# Point mutations in a nanobody against the Der KH-like domain

The target is the KH-like domain of the GTPase Der from *Desulfitobacterium hafniense*.

Target sequence: TRVATATLNTLVREWVHLNPPPTDKGRRLKVLYATQVGVKPPTFVFFVNDHELMHFSYRRYLENQLRSSFGFEGSPIRMIVRQKD

Starting nanobody, numbered sequentially along the chain: QVQLVESGGGLVQAGGSLRLSCAASGRTFSIIRMGWFRRAPGKEREFVATIKWSSGSTFYTDSVKGRFTISRDHAKNTVSLQMNSLRPEDTAVYYCAAAVILKSGSGSGTRSYWGQGTRVTVSA

A model of the two together, with the target as the first chain:
């Protein structure tokens, strides 16, 4: 299943608003945008301010939300985190 | 699973008030944060307000500051949104949302849940 980029980014902003990432040494992960780059398996790239701020528990939260929002429960998905600038 | 049930929507004249409520229920969970989002006709869903469950800290989108108040009731797992000085641009379906920690069962860990929405119409 392919998810439209606009739809994905609207949902990501909502997920982040509802559950903000924790601060780490005075810095907070910012998710700048996301897009789907693959479908077999569904593969999503999240562009962030600093990829070292994407901690395992927050990554898992975003994966849970992808699965529940787009019907991927029990299916493999891939999440790639890339630092922008 | 966690279920969110909204109530309190309706039709109101501009300048009027409504109070929305949303109760969270389900198997073993604890609430991190609850809030409200809204979707106006033809637009994307937008953030309105949140409240951190433990501290009571609130955050509002600029267009509702001073007019809307979010509050929580720990005993009932209920979040409310008091909407005063309503304007036609506040017309939307309002959705309750919650970030929770699931403590047992499949999918344990942090998850967000959404209600089915309650319609608010503000007539001129």
């Amino acid at each position: 299943t392919r998810v439209a980029t606009a739809t994905l980014n609207t949902l990501v902003r909502e997920w982040v608003h509802l559950n903000p990432p924790p601060t780490d040494k005075g810095r907070r992960l910012k998710v700048l945008y996301a897009t789907q780059v693959g479908v077999k398996p569904p593969t999503f790239v999240f562009f962030v301010n600093d990829h070292e701020l994407m901690h395992f528990s927050y990554r898992r939260y975003l994966e849970n939300q992808l699965r529940s929002s787009f019907g991927f429960e029990g299916s493999p998905i891939r999440m790639i985190v890339r630092q922008k600038d | 699973q966690v279920q969110l049930v909204e109530s309190g929507g309706g039709l109101v004249q501009a300048g009027g008030s409504l109070r929305l409520s949303c109760a969270a229920s389900g198997r073993t969970f604890s609430i991190i944060r609850m809030g409200w989002f809204r979707r106006a006709p033809g637009k994307e869903r937008e953030f309105v307000a949140t409240i951190k469950w433990s501290s009571g800290s609130t955050f509002y989108t600029d267009s509702v500051k001073g007019r809307f108040t979010i509050s929580r009731d720990h005993a009932k797992n209920t979040v409310s949104l008091q909407m005063n000085s309503l304007r036609p641009e506040d017309t939307a379906v309002y959705y309750c949302a919650a970030a929770v920690i699931l403590k047992s069962g499949s999918g344990s860990g942090t998850r967000s849940y959404w209600g089915q929405g309650t319609r608010v119409t503000v007539s001129a």

Every structure and outcome here is a computed view of the interface, not a laboratory measurement.

## 1. G35I

Binder G35, in CDR1, only grazes target L18. Next to the starting sequence, our first working design, the G35I variant is predicted to bind far worse. No reliable complex emerges, perhaps because a branched side chain cannot fit where glycine sits. G35 stays.

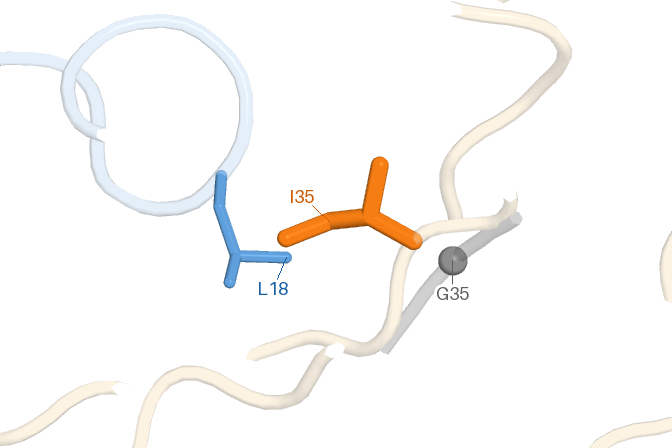
G35I overlaid on the earlier pose near target L18, with the old residue gray, the new one orange and the target's blue. Dashes in these pictures mark polar contacts in a single prediction; only those that persist from model to model count as bonds in the text.

## 2. A97M

Binder A97, in CDR3, rests against target L18. When modeled, A97M appears to impair binding. The nanobody's placement becomes uncertain, so crowding by the longer methionine is only a plausible explanation. Alanine is retained.

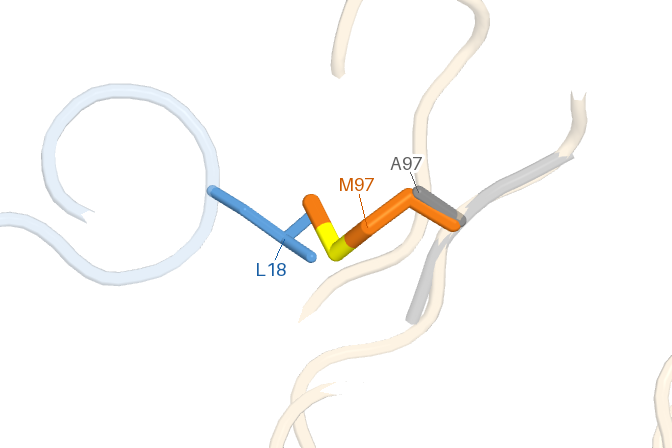
A97M overlaid on the earlier pose, beside target L18.

## 3. R111Y

In CDR3, R111 lies against target N64 and forms a salt bridge with target E73. The prediction is that R111Y greatly weakens binding. No dependable arrangement is found. Tyrosine cannot supply the positive charge, and its rigid ring may fit poorly, so arginine stays.

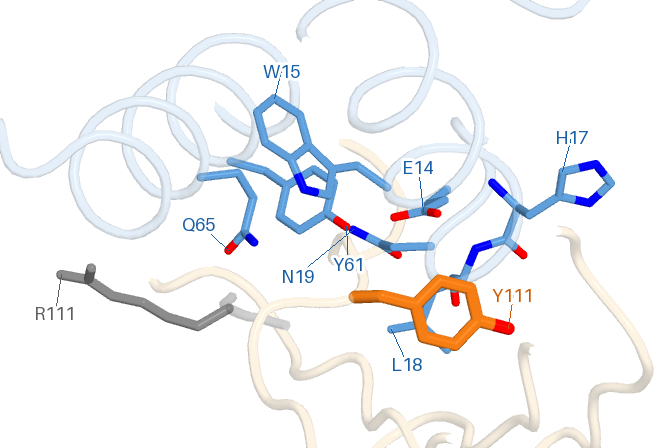
R111Y overlaid on the earlier pose, with target residues including W15, L18, Y61 and Q65.

## 4. G109T

G109, in CDR3, has no lasting contact with the target. If it becomes threonine, the binder is expected to bind more strongly. T109 forms a hydrogen bond to target N64, and replacing glycine may also steady the loop. G109T joins the working design.

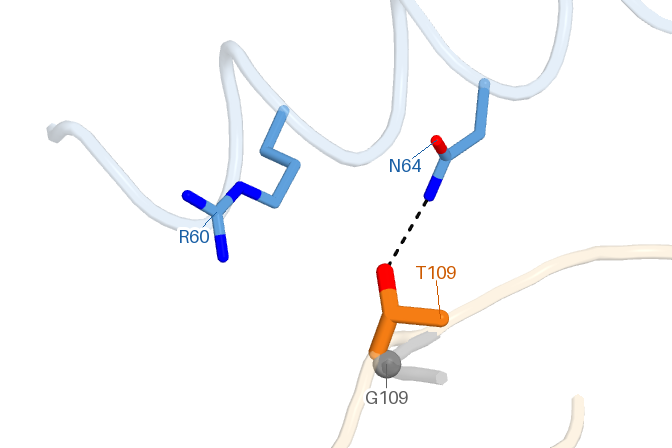
G109T with target R60 and N64.

## 5. S112I

CDR3's S112 hydrogen-bonds to target Y61 and, through its backbone, to target Q65. Computationally, the binder carrying S112I compares very favorably with the working design. I112 settles against target W15 and L18, and covering these hydrophobic side chains probably outweighs serine's polar bonds.

Elsewhere, binder F37 gains contact with target L18, and the backbone bond of binder T110 moves from target N64 to Q65. Binder R33 loses its bond to the target's L18 backbone, and binder R111 leaves target N64. S112I is carried forward.

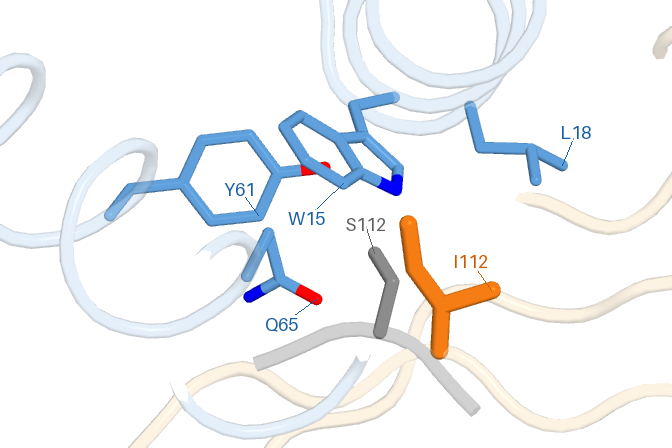
S112I among target W15, L18, Y61 and Q65.

## 6. T110P

Binder T110 touches target Y61, and its backbone bonds to target Q65. Next to the working design, T110P is predicted to bind about equally well. Proline contacts target N19 and Y61, and binder T109 also reaches Y61, so packing may offset the missing bond. Threonine stays.

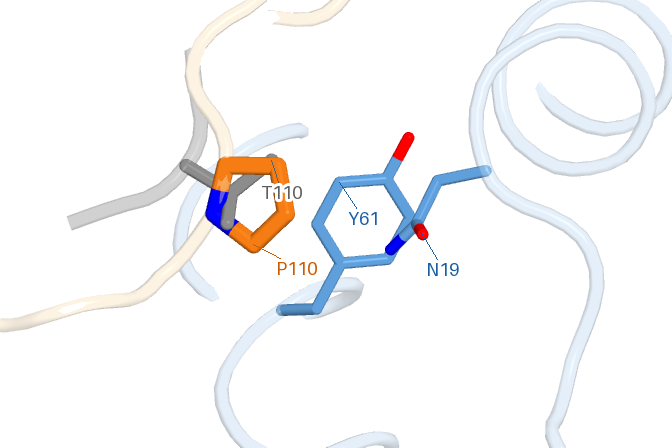
T110P with target N19 and Y61.

## 7. R33Y

R33, in CDR1, leans on target L18 and P20. The modeled R33Y mutation appears to impair binding severely. Tyrosine touches both and adds target N19, but the nanobody shifts, suggesting that the ring fits only by disturbing the wider interface. It is not kept.

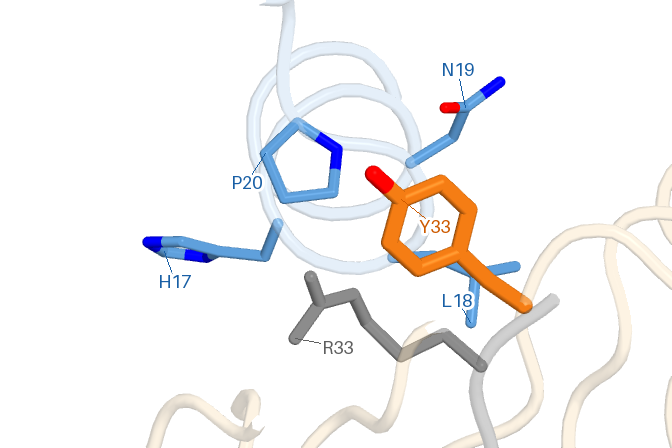
R33Y beside target H17, L18, N19 and P20.

## 8. I112Q

Binder I112 sits against target W15 and L18. The expectation is that I112Q weakens binding sharply. Glutamine keeps both contacts and adds hydrogen bonds to target Y61 and the W15 backbone. These probably fail to repay the cost of stripping water from an amide in a hydrophobic spot. Isoleucine remains.

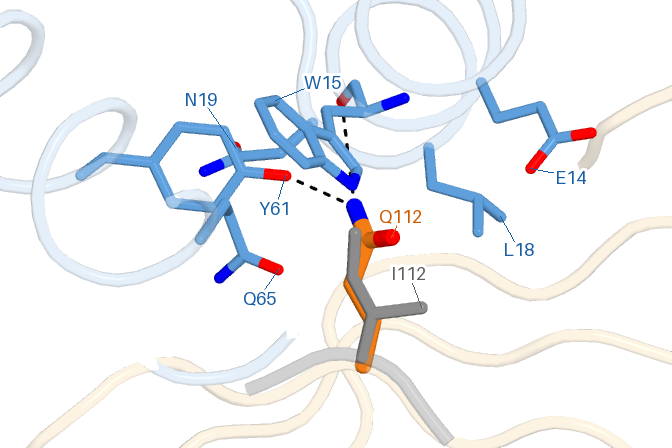
I112Q with target residues including W15, L18 and Y61.

## 9. A99K

CDR3's A99 also meets target L18. With A99K, the binder is predicted to bind much less strongly. There is no trustworthy structure to inspect, but a long, charged side chain likely suits this leucine's surroundings poorly. A99 stays.

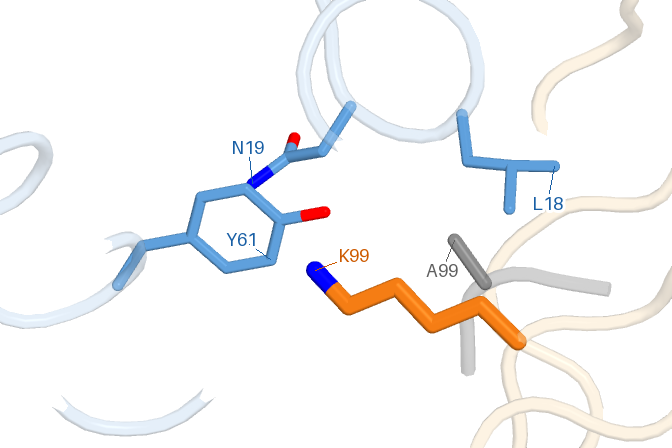
A99K with target L18, N19 and Y61.

## 10. R33A

Binder R33 still lies against target L18 and P20. Computationally, R33A binds better than the working design. Alanine touches target N19, while binder T50 now packs against target L18 and P20 and hydrogen-bonds to the L18 backbone. Binder E44 loses a bond to target T10, and binder T110 leaves target Y61.

Removing bulk plausibly lets T50 approach, which also fits tyrosine's poor showing. R33A enters the working design.

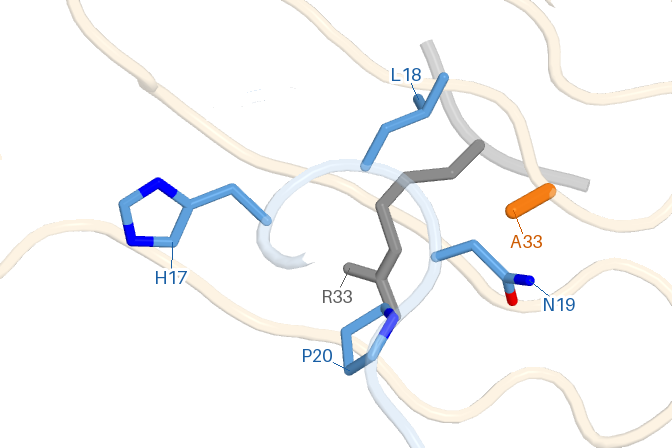
R33A beside target H17, L18, N19 and P20.

## 11. R111S

Binder R111 now rests on target S68. Against the working design, R111S is predicted to bind worse. Serine only brushes target Q65, although binder T110 regains target Y61. Together with R111Y, this suggests that arginine's flexible reach or charge matters, and it is retained.

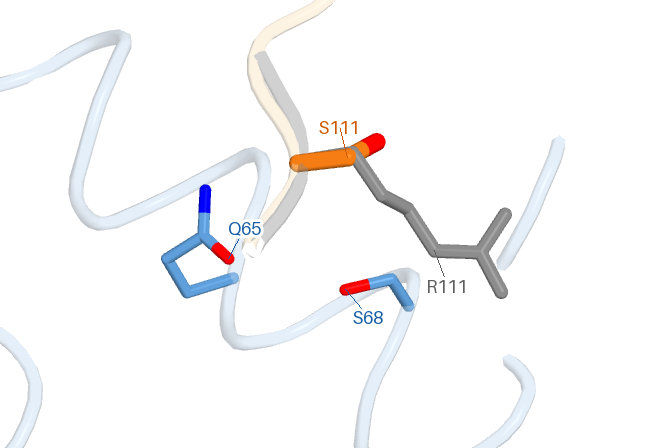
R111S with target Q65 and S68.

## 12. S54D

S54, in CDR2, makes no persistent target contact. In the model, S54D appears to leave binding essentially unaffected. Aspartate finds no partner either, which likely explains the indifference. Serine stays.

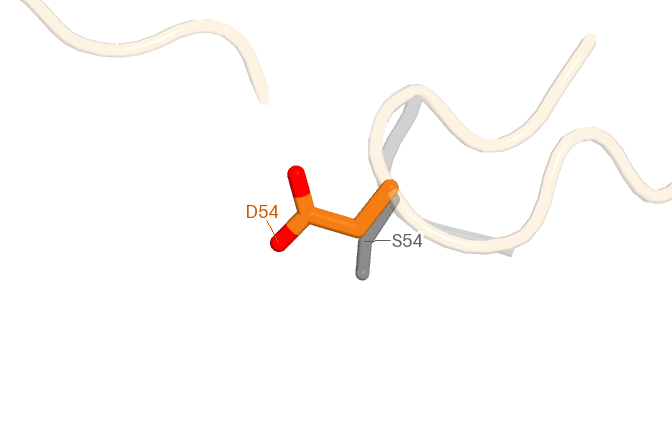
S54D, with no target residue near enough to draw.

## 13. A97W

Binder A97 remains against target L18. The prediction is that A97W weakens binding drastically. As with methionine, no convincing complex forms, and the bigger penalty for the bigger residue suggests a tight space. Alanine is kept.

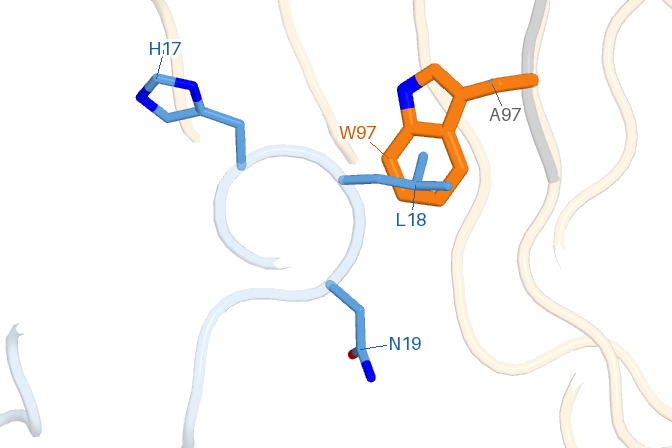
A97W overlaid on the earlier pose, near target H17, L18 and N19.

## 14. I112V

Binder I112 now contacts target W15, L18 and Q65. If shortened to valine, it is expected to support binding about as strongly. V112 trades target W15 for Y61 and adds a backbone bond to Q65. Hydrophobic character seems more important than exact length. The working design keeps isoleucine.

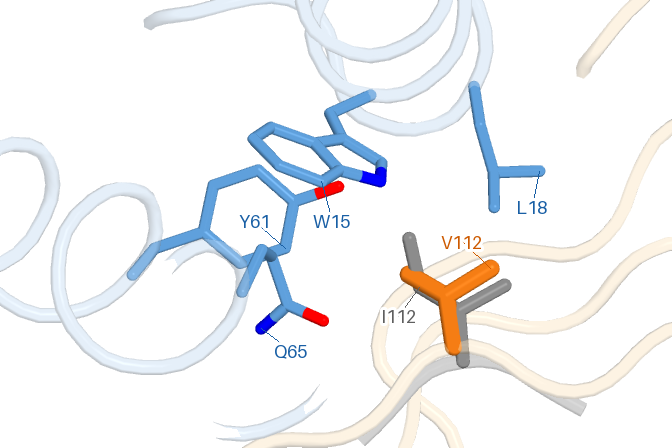
I112V among target W15, L18, Y61 and Q65.

## 15. A98G

A98, in CDR3, scarcely reaches target L18. Computationally, A98G binds comparably to the working design. Glycine's contact is just as marginal, while binder T110 exchanges hydrogen bonds to target N64 and Q65 for packing against Y61, apparently an even trade. A98 stays.

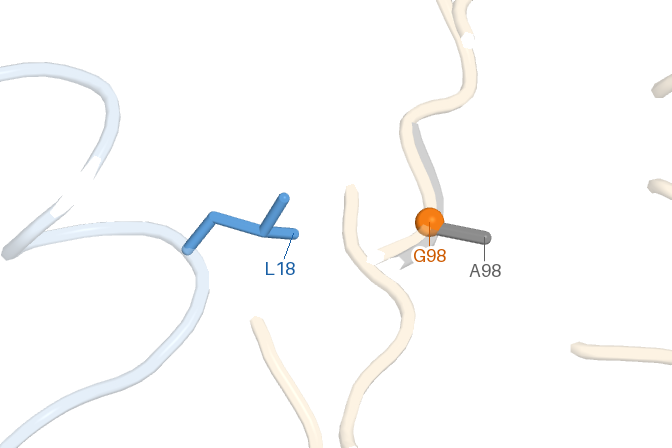
A98G near target L18.

## 16. T109N

Binder T109 by now only skims target N64. Next to the working design, T109N is predicted to bind about equally well. Asparagine touches N64 just as lightly, so the bond seen in step 4 may no longer matter. Threonine remains.

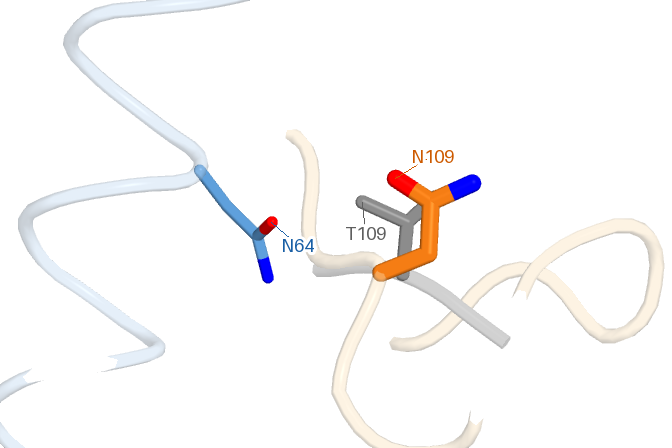
T109N near target N64.

## 17. S57D

CDR2's S57 has no stable partner on the target. As modeled, S57D appears to make little difference to binding. Aspartate is also unengaged, probably leaving its charge in water. The mutation is not adopted.

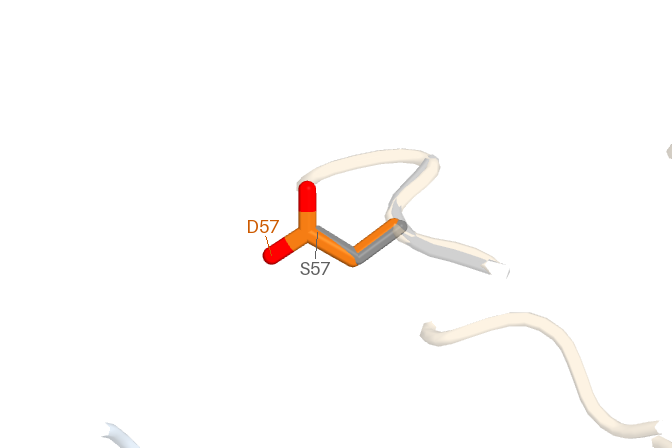
S57D, with no target residue within drawing range.

## 18. K52N

K52, in CDR2, hydrogen-bonds to target N19 and the backbone of target P20. The expectation is that K52N leaves binding roughly unchanged. Asparagine loses both bonds, which may be worth little if water readily replaces them. Lysine stays.

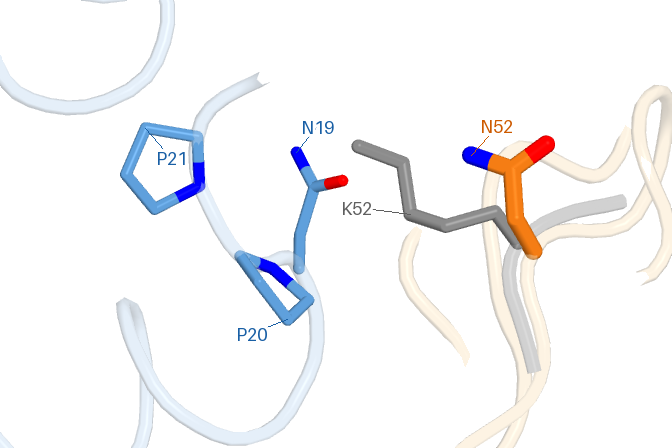
K52N with target N19, P20 and P21.

## 19. K52I

Binder K52 still holds its bonds to target N19 and P20. If it becomes isoleucine, the nanobody is predicted to bind about as strongly. I52 makes only glancing contact with both, again suggesting that those bonds are dispensable. The working design is unchanged.

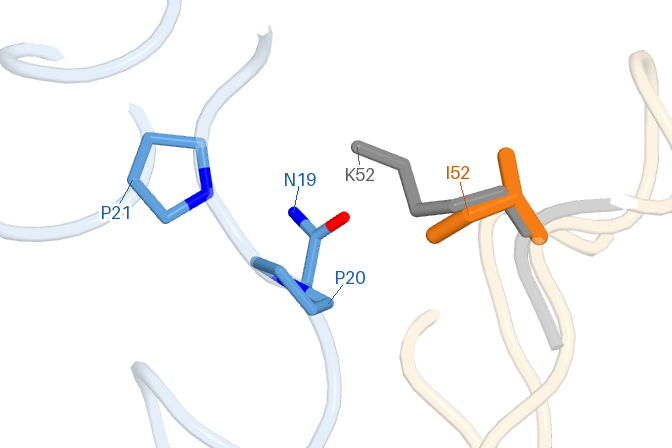
K52I with target N19, P20 and P21.

## What the predictions favor

The best design of the series carries R33A, G109T and S112I. It has a confidently modeled interface and is predicted to bind far better than the start.

Final sequence: QVQLVESGGGLVQAGGSLRLSCAASGRTFSIIAMGWFRRAPGKEREFVATIKWSSGSTFYTDSVKGRFTISRDHAKNTVSLQMNSLRPEDTAVYYCAAAVILKSGSGSTTRIYWGQGTRVTVSA

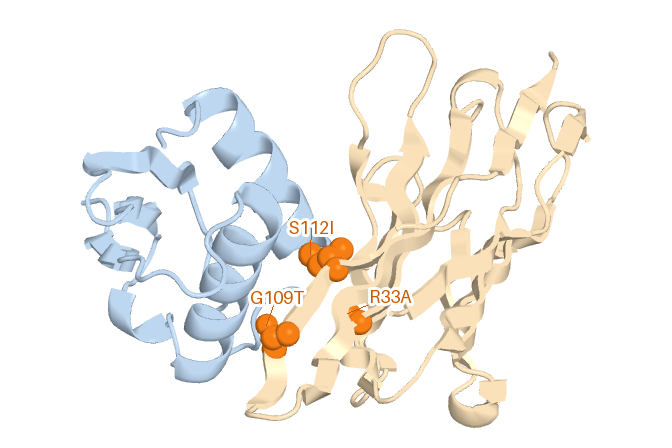
The final complex, with the target pale blue, the binder pale orange and the side chains that differ from the start as orange spheres.

The predictions favor a snug, nonpolar fit around target L18, supplied by binder F37, A97, A99 and I112. Position 112 does best with a branched hydrophobic residue, isoleucine or valine, rather than serine or glutamine. Binder positions 35, 97 and 99 favor their small residues over every larger replacement tried. Position 33 also favors a small side chain, apparently letting binder T50 reach the target's L18 backbone.

Along the target's helical stretch from N64 to S68, the models prefer arginine to serine or tyrosine at binder position 111, and threonine or asparagine to glycine at 109. The framework adds contacts that no step tests: R45 forms a salt bridge with target E14, W114 lies against that same glutamate, and F47 meets target H17.

Binder positions 52, 54, 57, 98 and 110 tolerate the mutations tried without predicted gain. Above all, the models argue against putting bulky or polar replacements into the close fit around target L18, even when they bring extra contacts.